# Shaping a minibinder against a DinB family protein

A histidine, one of three clustered on the helices of a DinB family protein, was the landmark of this binding site. Around it lay leucines, basic side chains and a threonine-rich loop, all facing a 67-residue minibinder. Every structure and outcome here was computed, and no affinity was measured.

Target sequence: MPATLFRTLFEHKAWANQDLLTQLITHQQPDHAKSWRLATRLMNHLNIVDQIFIAHLTGKTHSFTATNTPETPDLLELQSRTMQTDQQLISLVSTQPATFFEQRIEFVFTDGKHGSMTAAEILMHLITHGSYHRGQIGRVIYDSNAKISPDILTGFLHRNRELN

Starting binder: GIDFKNMSPEQFKQFMKEYKAENSGMSEDKLFAEMERFAQQWFSLNGTENFDSDDEDLQYFALIAFE

This is the structural model for those sequences.
């Protein structure tokens, strides 16, 4: 079922986001201020795009006028907001009938262009978009002492498996 | 405003470099927010496939230009 597949993918995304945000918070250093600003803004952009598409998926409006926000958020506030958004996505995909995933959704991008995607296509985008930007964040901070999140799906799927 | 439609990739890079230099008194958050908005407009019209830069800020702006 699509719901089971997407639930697994969004559970991985939620874990990967929190592991990365924890690394950013733990290793934040004044002598890497530029790298941390860019990393924080990339993570914020990831979250804003998630929120935009949650609005489209649920038939609600949103107030975003760009792909990021004017201010760079505090990392603890961003961590909390990202956790909430990821929980919303897990709940959304876990509670939908199979027909939801095939529904075509019409929307407008923040640049005013028309978009048309199925719910499944939107969800696939949020997964791949999240992984893409988490990878970029890792590159932005690679000179620091922060340990990059091991967010590979195979690792996630095997972490809790029992060898009994 | 600014005519991004007719701006080549090299002209866009130069515009962003000049904007940053001319507004160095602006807070970093406000400066980045304005430059992100310009990038969203330019890349919306021109795409990213032939855009290349060694400048870390310009690379970043290309990354966040799209939903």
């Amino acid at each position: 079922m699509p719901a089971t597949l997407f639930r697994t993918l969004f559970e991985h995304k939620a874990w990967a986001n929190q592991d990365l945000l924890t690394q950013l918070i733990t290793h934040q250093q004044p002598d890497h201020a530029k790298s941390w600003r860019l990393a924080t803004r990339l993570m914020n952009h990831l979250n804003i795009v998630d929120q935009i598409f949650i609005a489209h998926l649920t038939g609600k409006t949103h107030s975003f006028t760009a792909t990021n926000t004017p201010e760079t958020p505090d990392l603890l506030e961003l961590q909390s907001r990202t956790m909430q958004t990821d929980q919303q996505l897990i709940s959304l995909v876990s509670t939908q009938p199979a027909t939801f995933f095939e529904q075509r959704i019409e929307f407008v991008f923040t640049d005013g262009k028309h978009g048309s995607m199925t719910a499944a296509e939107i969800l696939m985008h949020l997964i791949t978009h999240g992984s893409y930007h988490r990878g970029q964040i890792g590159r932005v901070i690679y000179d620091s002492n922060a340990k990059i999140s091991p967010d590979i799906l195979t690792g996630f799927l095997h972490r809790n498996r029992e060898l009994n | 405003g600014i005519d991004f439609k007719n701006m080549s990739p090299e002209q866009f890079k130069q515009f962003m470099k000049e904007y940053k230099a001319e507004n160095s008194g602006m807070s970093e958050d406000k400066l980045f927010a304005e430059m992100e908005r310009f990038a969203q407009q330019w890349f919306s019209l021109n795409g990213t496939e032939n855009f290349d830069s060694d400048d870390e800020d310009l690379q970043y702006f290309a990354l966040i230009a799209f939903e």

The binder presented its second and third helices and its tail. Mutations were always made in the binder, and each design was compared with the parent sequence, the best so far, which stayed in place unless a design outranked it.

## The helical face and the tail

Mutating tyrosine 60 to arginine was predicted to be very harmful. Tyr60, on the third helix, had rested against the target's Leu38, Arg41 and Leu42 and hydrogen-bonded to Arg41. The variant could not be docked reliably, perhaps because it brought a positive charge to a patch of leucines and arginine.

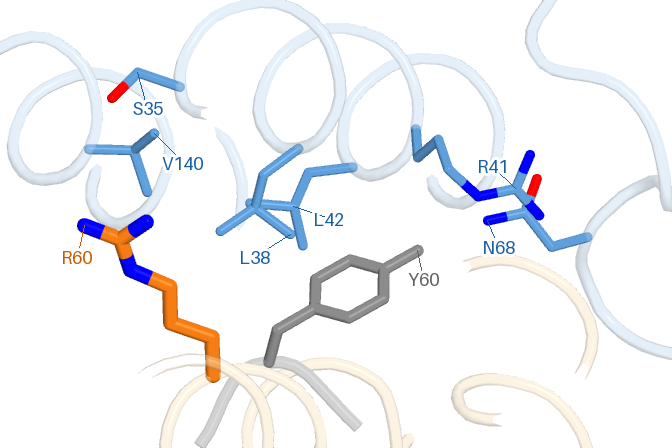
Tyrosine 60 to arginine near target Leu38, Arg41 and Leu42, with the old side chain gray, the new one orange and target residues blue. Dashes in these pictures mark polar contacts in a single prediction; some don't hold up in repeat predictions, and the text doesn't count them.

A design combining phenylalanine 32 to leucine with glutamate 36 to aspartate ranked lower. On the second helix, Leu32 traded the ring's contact with target Leu38 for Arg37 and Arg41, while Asp36 kept the salt bridge to Arg41. Binder Glu56 lost its bridge to target Lys34. Neither mutation could be blamed separately.

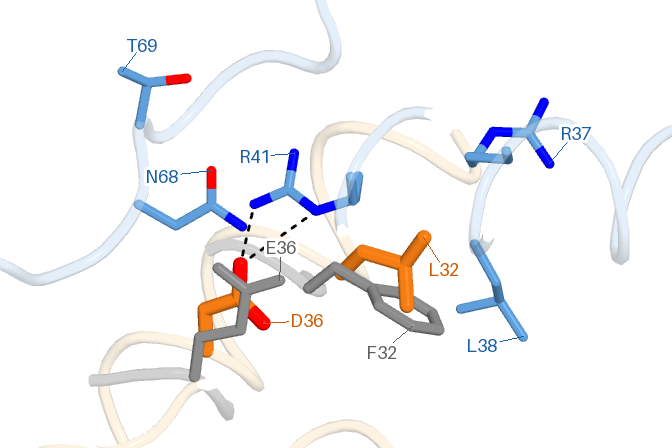
Phenylalanine 32 to leucine and glutamate 36 to aspartate, with target Arg37, Leu38 and Arg41.

In the tail, phenylalanine 66 to histidine with glutamate 67 to glutamine scored below the parent sequence. His66 gained a backbone hydrogen bond to target His45, which Phe66 had only grazed. Gln67 still bonded to target Thr110 and His125 but left Ile52 and Phe53, and binder Asp29 and Gln40 lost bonds to target Thr72 and Thr110. The gains apparently did not cover the losses.

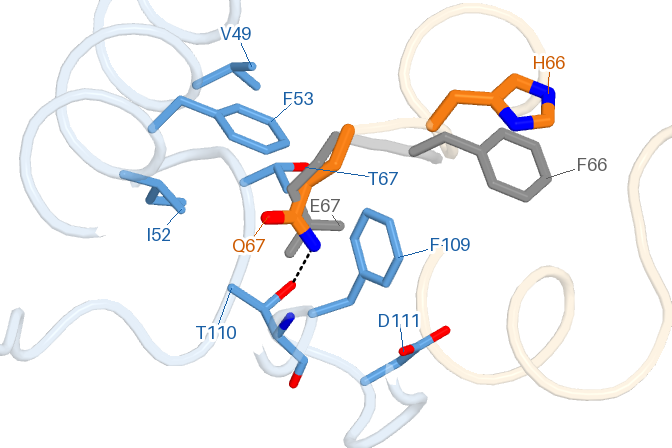
Glutamate 67 to glutamine and phenylalanine 66 to histidine, with target Ile52, Phe53, Phe109 and Thr110.

Changing glutamine 40 to arginine was expected to hurt badly. From the second helix, Gln40 had hydrogen-bonded to the target's Thr67 backbone and to Thr110. No dependable pose emerged with arginine, which may have been too long for that spot in this arrangement.

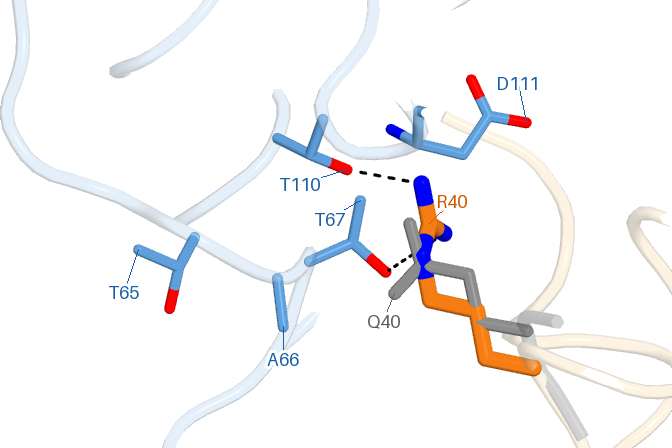
Glutamine 40 to arginine, with target Thr67, Thr110 and Asp111.

Leucine 45 to alanine, together with tyrosine 60 to leucine, ranked higher and gave a new parent sequence. Binder position 45 made no lasting contact in either form. Leu60 gave up the hydrogen bond but kept the packing on target Leu38, Arg41 and Leu42 and added Asn68, a plausible fit for a compact hydrophobic group, although the mutations were not separated.

The whole binder also shifted. Its Phe32 and Glu36 now lay along the target loop, and its Glu67 met the target's His45, His129 and His133. Binder Glu28 left target Arg37 for the neighborhood of Glu71.

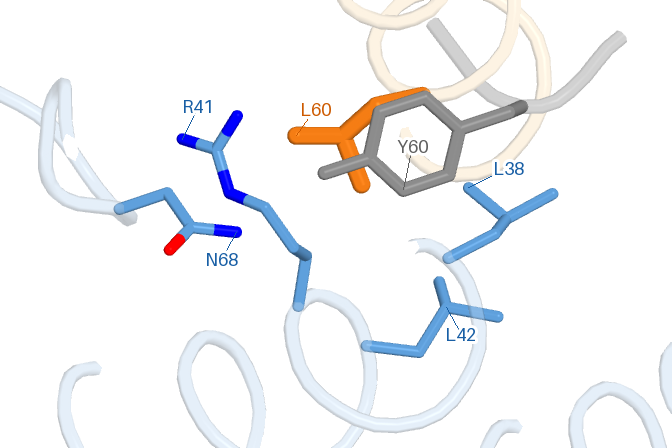
Tyrosine 60 to leucine, with target Leu38, Arg41, Leu42 and Asn68.

## The threonine-rich loop and the histidine cluster

Pairing glutamate 36 to isoleucine with glutamate 56 to phenylalanine was predicted to be strongly deleterious. Glu36 had hydrogen-bonded to the side chain and backbone of target Thr67, and Glu56, on the third helix, had formed a salt bridge with target Arg37. Hydrophobic side chains can do neither, which may explain why the model found no convincing complex.

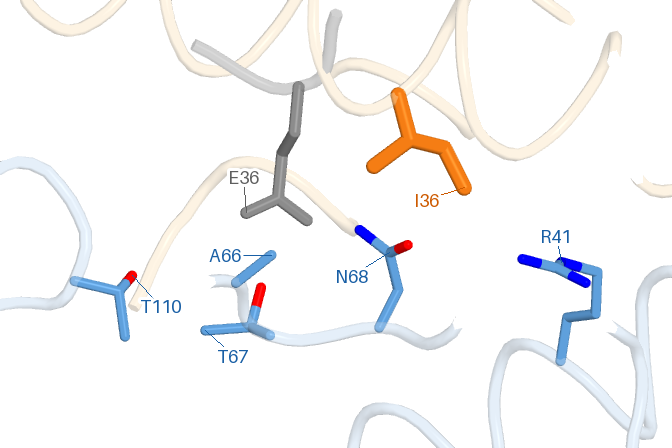
Glutamate 36 to isoleucine, with target Ala66, Thr67 and Asn68.

With glutamate 67 to threonine alone, the design ranked far lower. The binder's last residue had hydrogen-bonded to the target's histidine cluster. Placement of the variant was uncertain, and threonine was probably too short to span those rings.

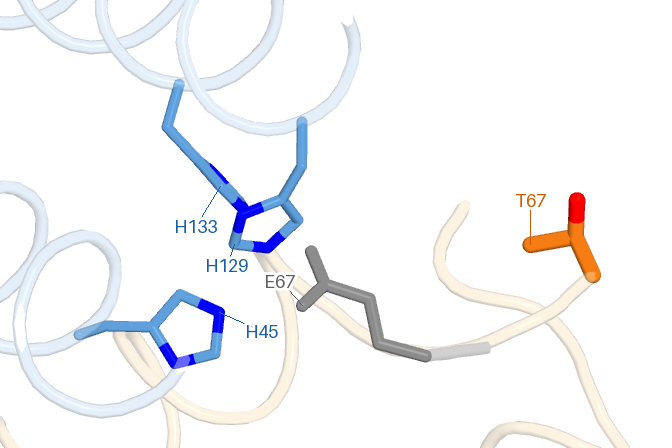
Glutamate 67 to threonine, overlaid on the parent's pose, with target His45, His129 and His133.

Phenylalanine 32 to tryptophan plus alanine 33 to glycine scored far below the parent sequence. Phe32 had nestled against target Ala66, Asn68, Thr69 and Pro70, with Ala33 against Thr65. No reliable pose remained. The larger ring may have crowded the loop, or glycine may have loosened the helix.

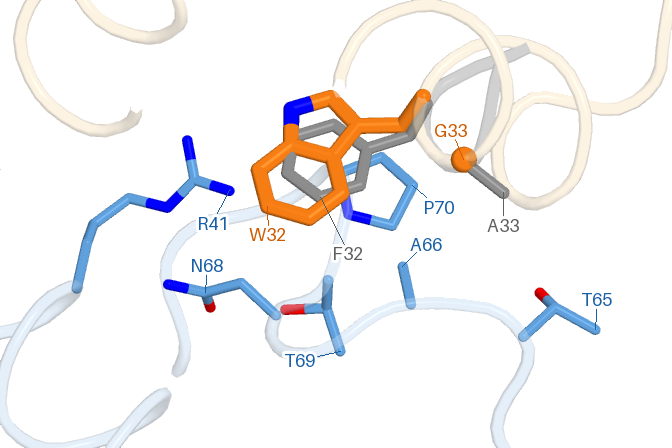
Phenylalanine 32 to tryptophan and alanine 33 to glycine, overlaid on the parent's pose, with target Thr65, Ala66, Asn68 and Pro70.

At the same positions, phenylalanine 32 to isoleucine with alanine 33 to leucine was predicted to be very harmful. Again the binder did not settle. Both replacements were hydrophobic, so shape was the likelier problem: a branched chain replaced a flat ring, and a bulkier group faced target Thr65.

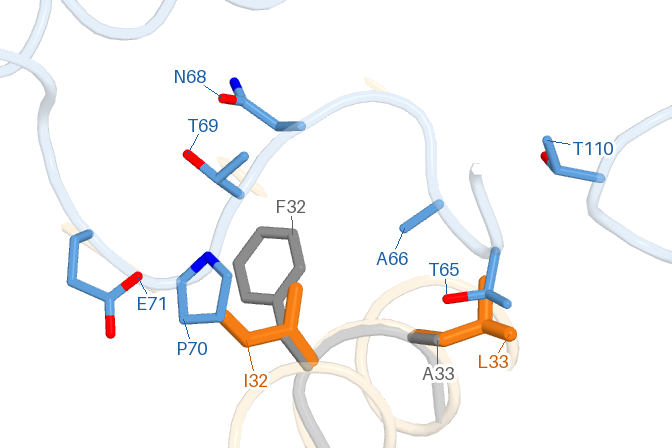
Phenylalanine 32 to isoleucine and alanine 33 to leucine, overlaid on the parent's pose, with target Thr65, Ala66, Thr69 and Pro70.

Leucine 60 to tyrosine, made with glutamate 67 to glutamine, ranked lower. The binder slid toward its original arrangement. Tyr60 touched target Leu38 and Leu42 but not Arg41 or Asn68, and Gln67 left the histidine cluster for the region around target Phe109 and Thr110. This pair alone could not show which mutation drove the move.

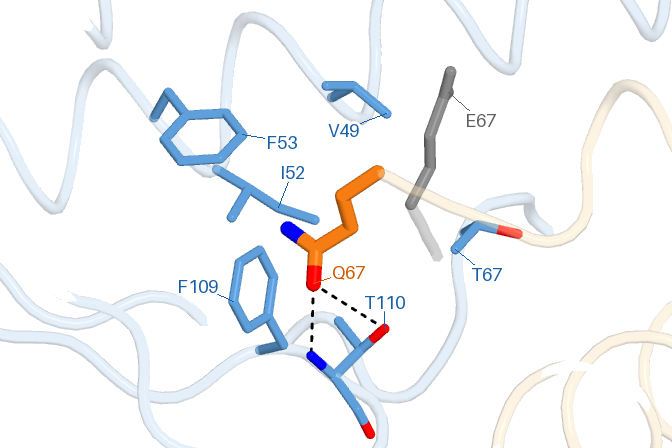
Glutamate 67 to glutamine, with the old binder overlaid on the new pose, near target Ile52, Phe53, Phe109 and Thr110.

Glutamate 36 to aspartate with glutamate 56 to lysine was expected to hurt severely. The prediction gave no trustworthy pose. Aspartate may have fallen short of target Thr67, while lysine would have put a positive charge beside target Arg37, where a salt bridge had been.

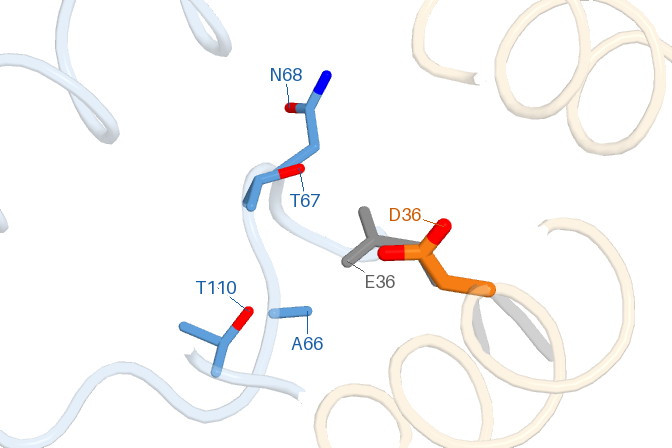
Glutamate 36 to aspartate, overlaid on the parent's pose, with target Ala66, Thr67 and Asn68.

## The edges and the center of the interface

Glutamate 28 to lysine was predicted to be beneficial, and this design became the parent sequence. On the second helix, Glu28 had leaned on target Pro70, close to the like charge of Glu71. Lys28 kept the proline contact and formed a salt bridge with Glu71. Replacing repulsion with attraction was the likely reason.

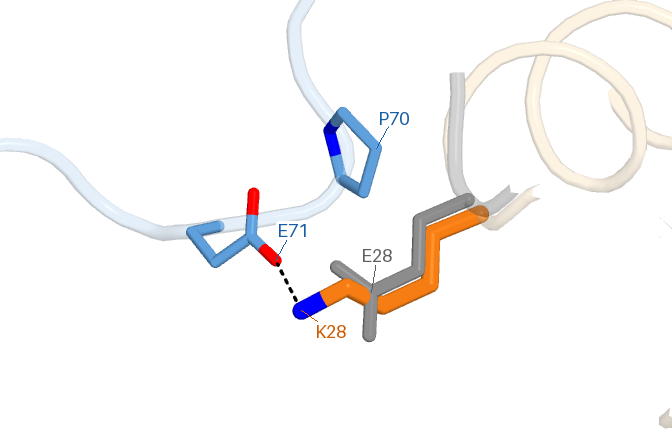
Glutamate 28 to lysine, with target Pro70 and Glu71.

Aspartate 29 to asparagine with glutamate 36 to tyrosine ranked far lower. Asn29 touched target Pro70 just as Asp29 had. Tyr36 retained a hydrogen bond to target Thr67 but lost the backbone bond and the packing on Ala66 and Thr67, making it the stronger suspect.

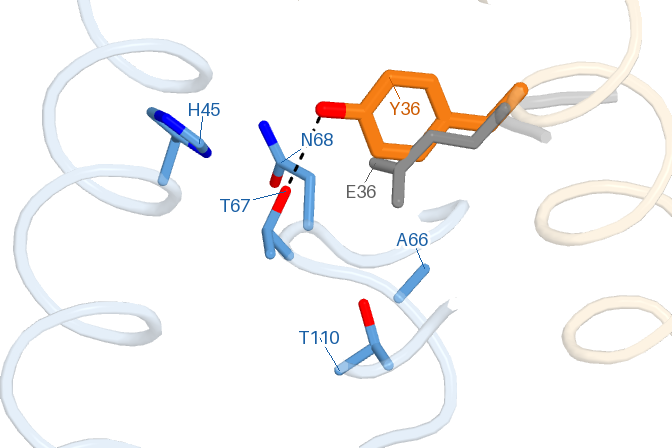
Glutamate 36 to tyrosine, with target Ala66, Thr67 and Asn68.

The design with phenylalanine 32 to tryptophan and leucine 60 to tryptophan scored far below its parent. Both original residues had touched target Asn68, Phe32 along the loop and Leu60 beside Leu38 and Leu42. The variant had no well-defined pose, suggesting too little room for one or both indole rings.

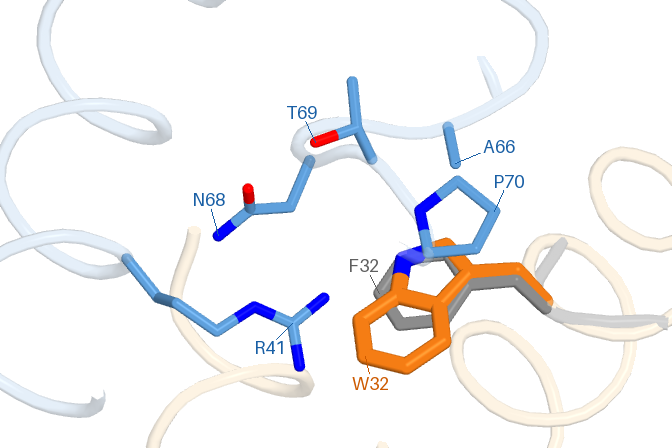
Phenylalanine 32 to tryptophan, overlaid on the parent's pose, with target Ala66, Asn68, Thr69 and Pro70.

On its own, glutamate 67 to glutamine was predicted to be neutral, and the parent sequence was kept. Gln67 lost the hydrogen bonds to the histidines but still lay against target His129 and His133, and now Tyr132. Given the threonine result, reach seemed to matter more than charge. This also pointed to Tyr60 as the likelier cause of the earlier slide.

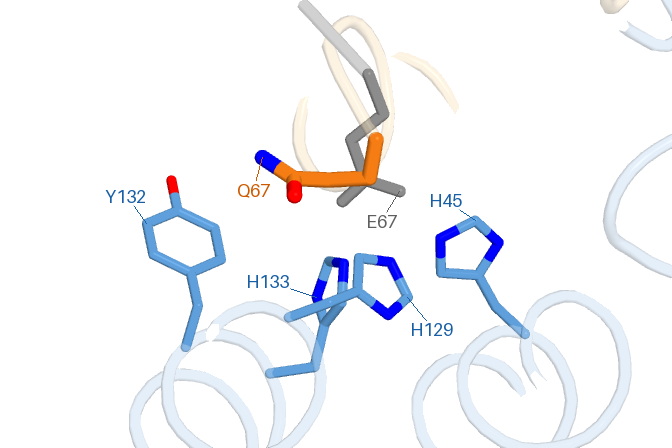
Glutamate 67 to glutamine, with target His45, His129, Tyr132 and His133.

Aspartate 54 to asparagine with glutamate 56 to arginine was predicted to be strongly deleterious. Asp54, in a binder loop, had only brushed target Lys34, whereas Glu56 had rested on Lys34 and paired with Arg37. The variant could not be placed with confidence, plausibly because it turned an acidic surface more positive opposite a basic one.

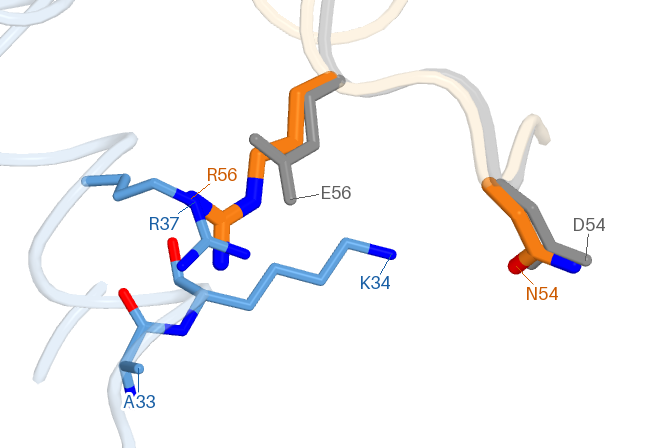
Glutamate 56 to arginine and aspartate 54 to asparagine, overlaid on the parent's pose, with target Lys34 and Arg37.

Glutamine 40 to arginine, combined with alanine 62 to lysine, ranked higher and became the parent sequence. Gln40 had only skimmed target Asp111, Arg40 only skimmed Thr67, and position 62 on the third helix had no stable contact before or after. The contacts did not explain the gain. Arginine had fared badly here before the binder shifted, so its effect seemed to depend on context.

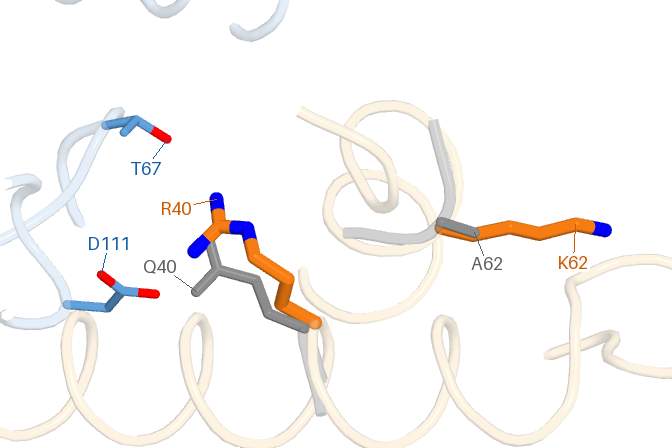
Glutamine 40 to arginine and alanine 62 to lysine, with target Thr67 and Asp111.

Glutamate 36 to tyrosine with isoleucine 64 to asparagine was expected to hurt greatly. Tyr36 again lacked the bond to the target's Thr67 backbone. Asn64, on the third helix, bonded to target Asn68 but gave up isoleucine's contact with His133. Binder Leu60 lost target Leu42, and binder Glu67 lost His45. A new salt bridge from binder Arg40 to target Asp111 evidently did not compensate.

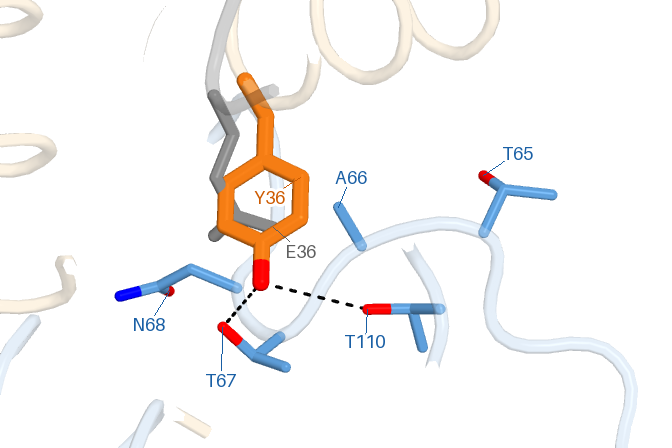
Glutamate 36 to tyrosine, with target Ala66, Thr67 and Asn68.

Glutamate 36 to glutamine with glutamate 67 to lysine ranked far lower. These acids had bonded to target Thr67 and the histidine cluster respectively, and without them no credible pose appeared. Lysine, unable to accept hydrogen bonds when charged, may have suited the histidines poorly, but Gln36 could also have contributed.

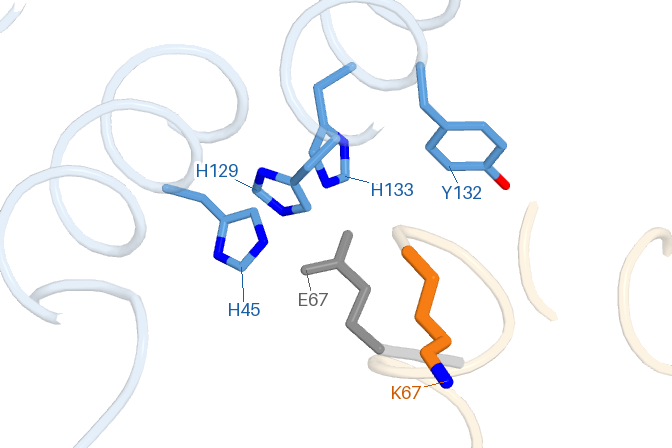
Glutamate 67 to lysine, with target His45, His129 and His133.

## What the target wants from a binder

The best design carried Lys28, Arg40, Ala45, Leu60 and Lys62. It ranked far above the starting binder, with a confidently predicted interface.

Final binder: GIDFKNMSPEQFKQFMKEYKAENSGMSKDKLFAEMERFARQWFSANGTENFDSDDEDLQLFKLIAFE

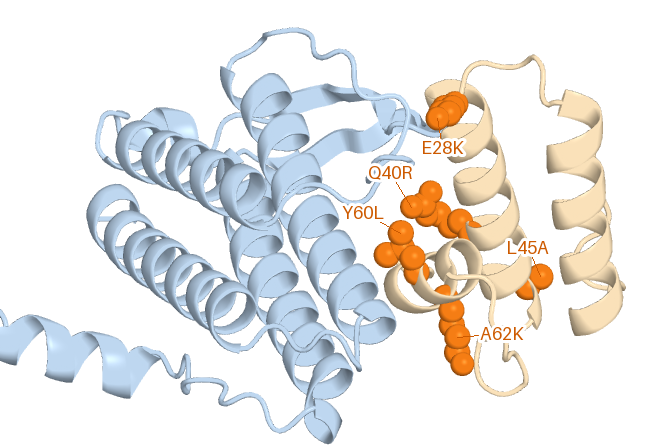
The final complex, with the target pale blue, the binder pale orange and side chains that differ from the start as orange spheres.

At the center, the predictions favored compact hydrophobic side chains: binder Leu60 and Leu63 against target Leu38 and Leu42, and Ile64 against His45 and His133. The histidine cluster suited a long polar residue at binder position 67, either glutamate or glutamine.

Along the target loop, they favored a flat Phe32, a small Ala33 and a Glu36 bonded to target Thr67, although these positions were only ever changed in pairs of mutations. At the edges, they favored complementary charge. Binder Glu56 and Asp57 paired with target Arg37 and Arg41, and Lys28 removed an acid from beside target Glu71, though its salt bridge did not persist in the final model.

The predictions argued against positive charge at binder positions 56 and 60, tryptophan at 32, aromatic rings at 36 and 60, and a short or basic residue at 67. Of these warnings, only arginine at 60, in the starting pose, and threonine at 67 rested on single mutations.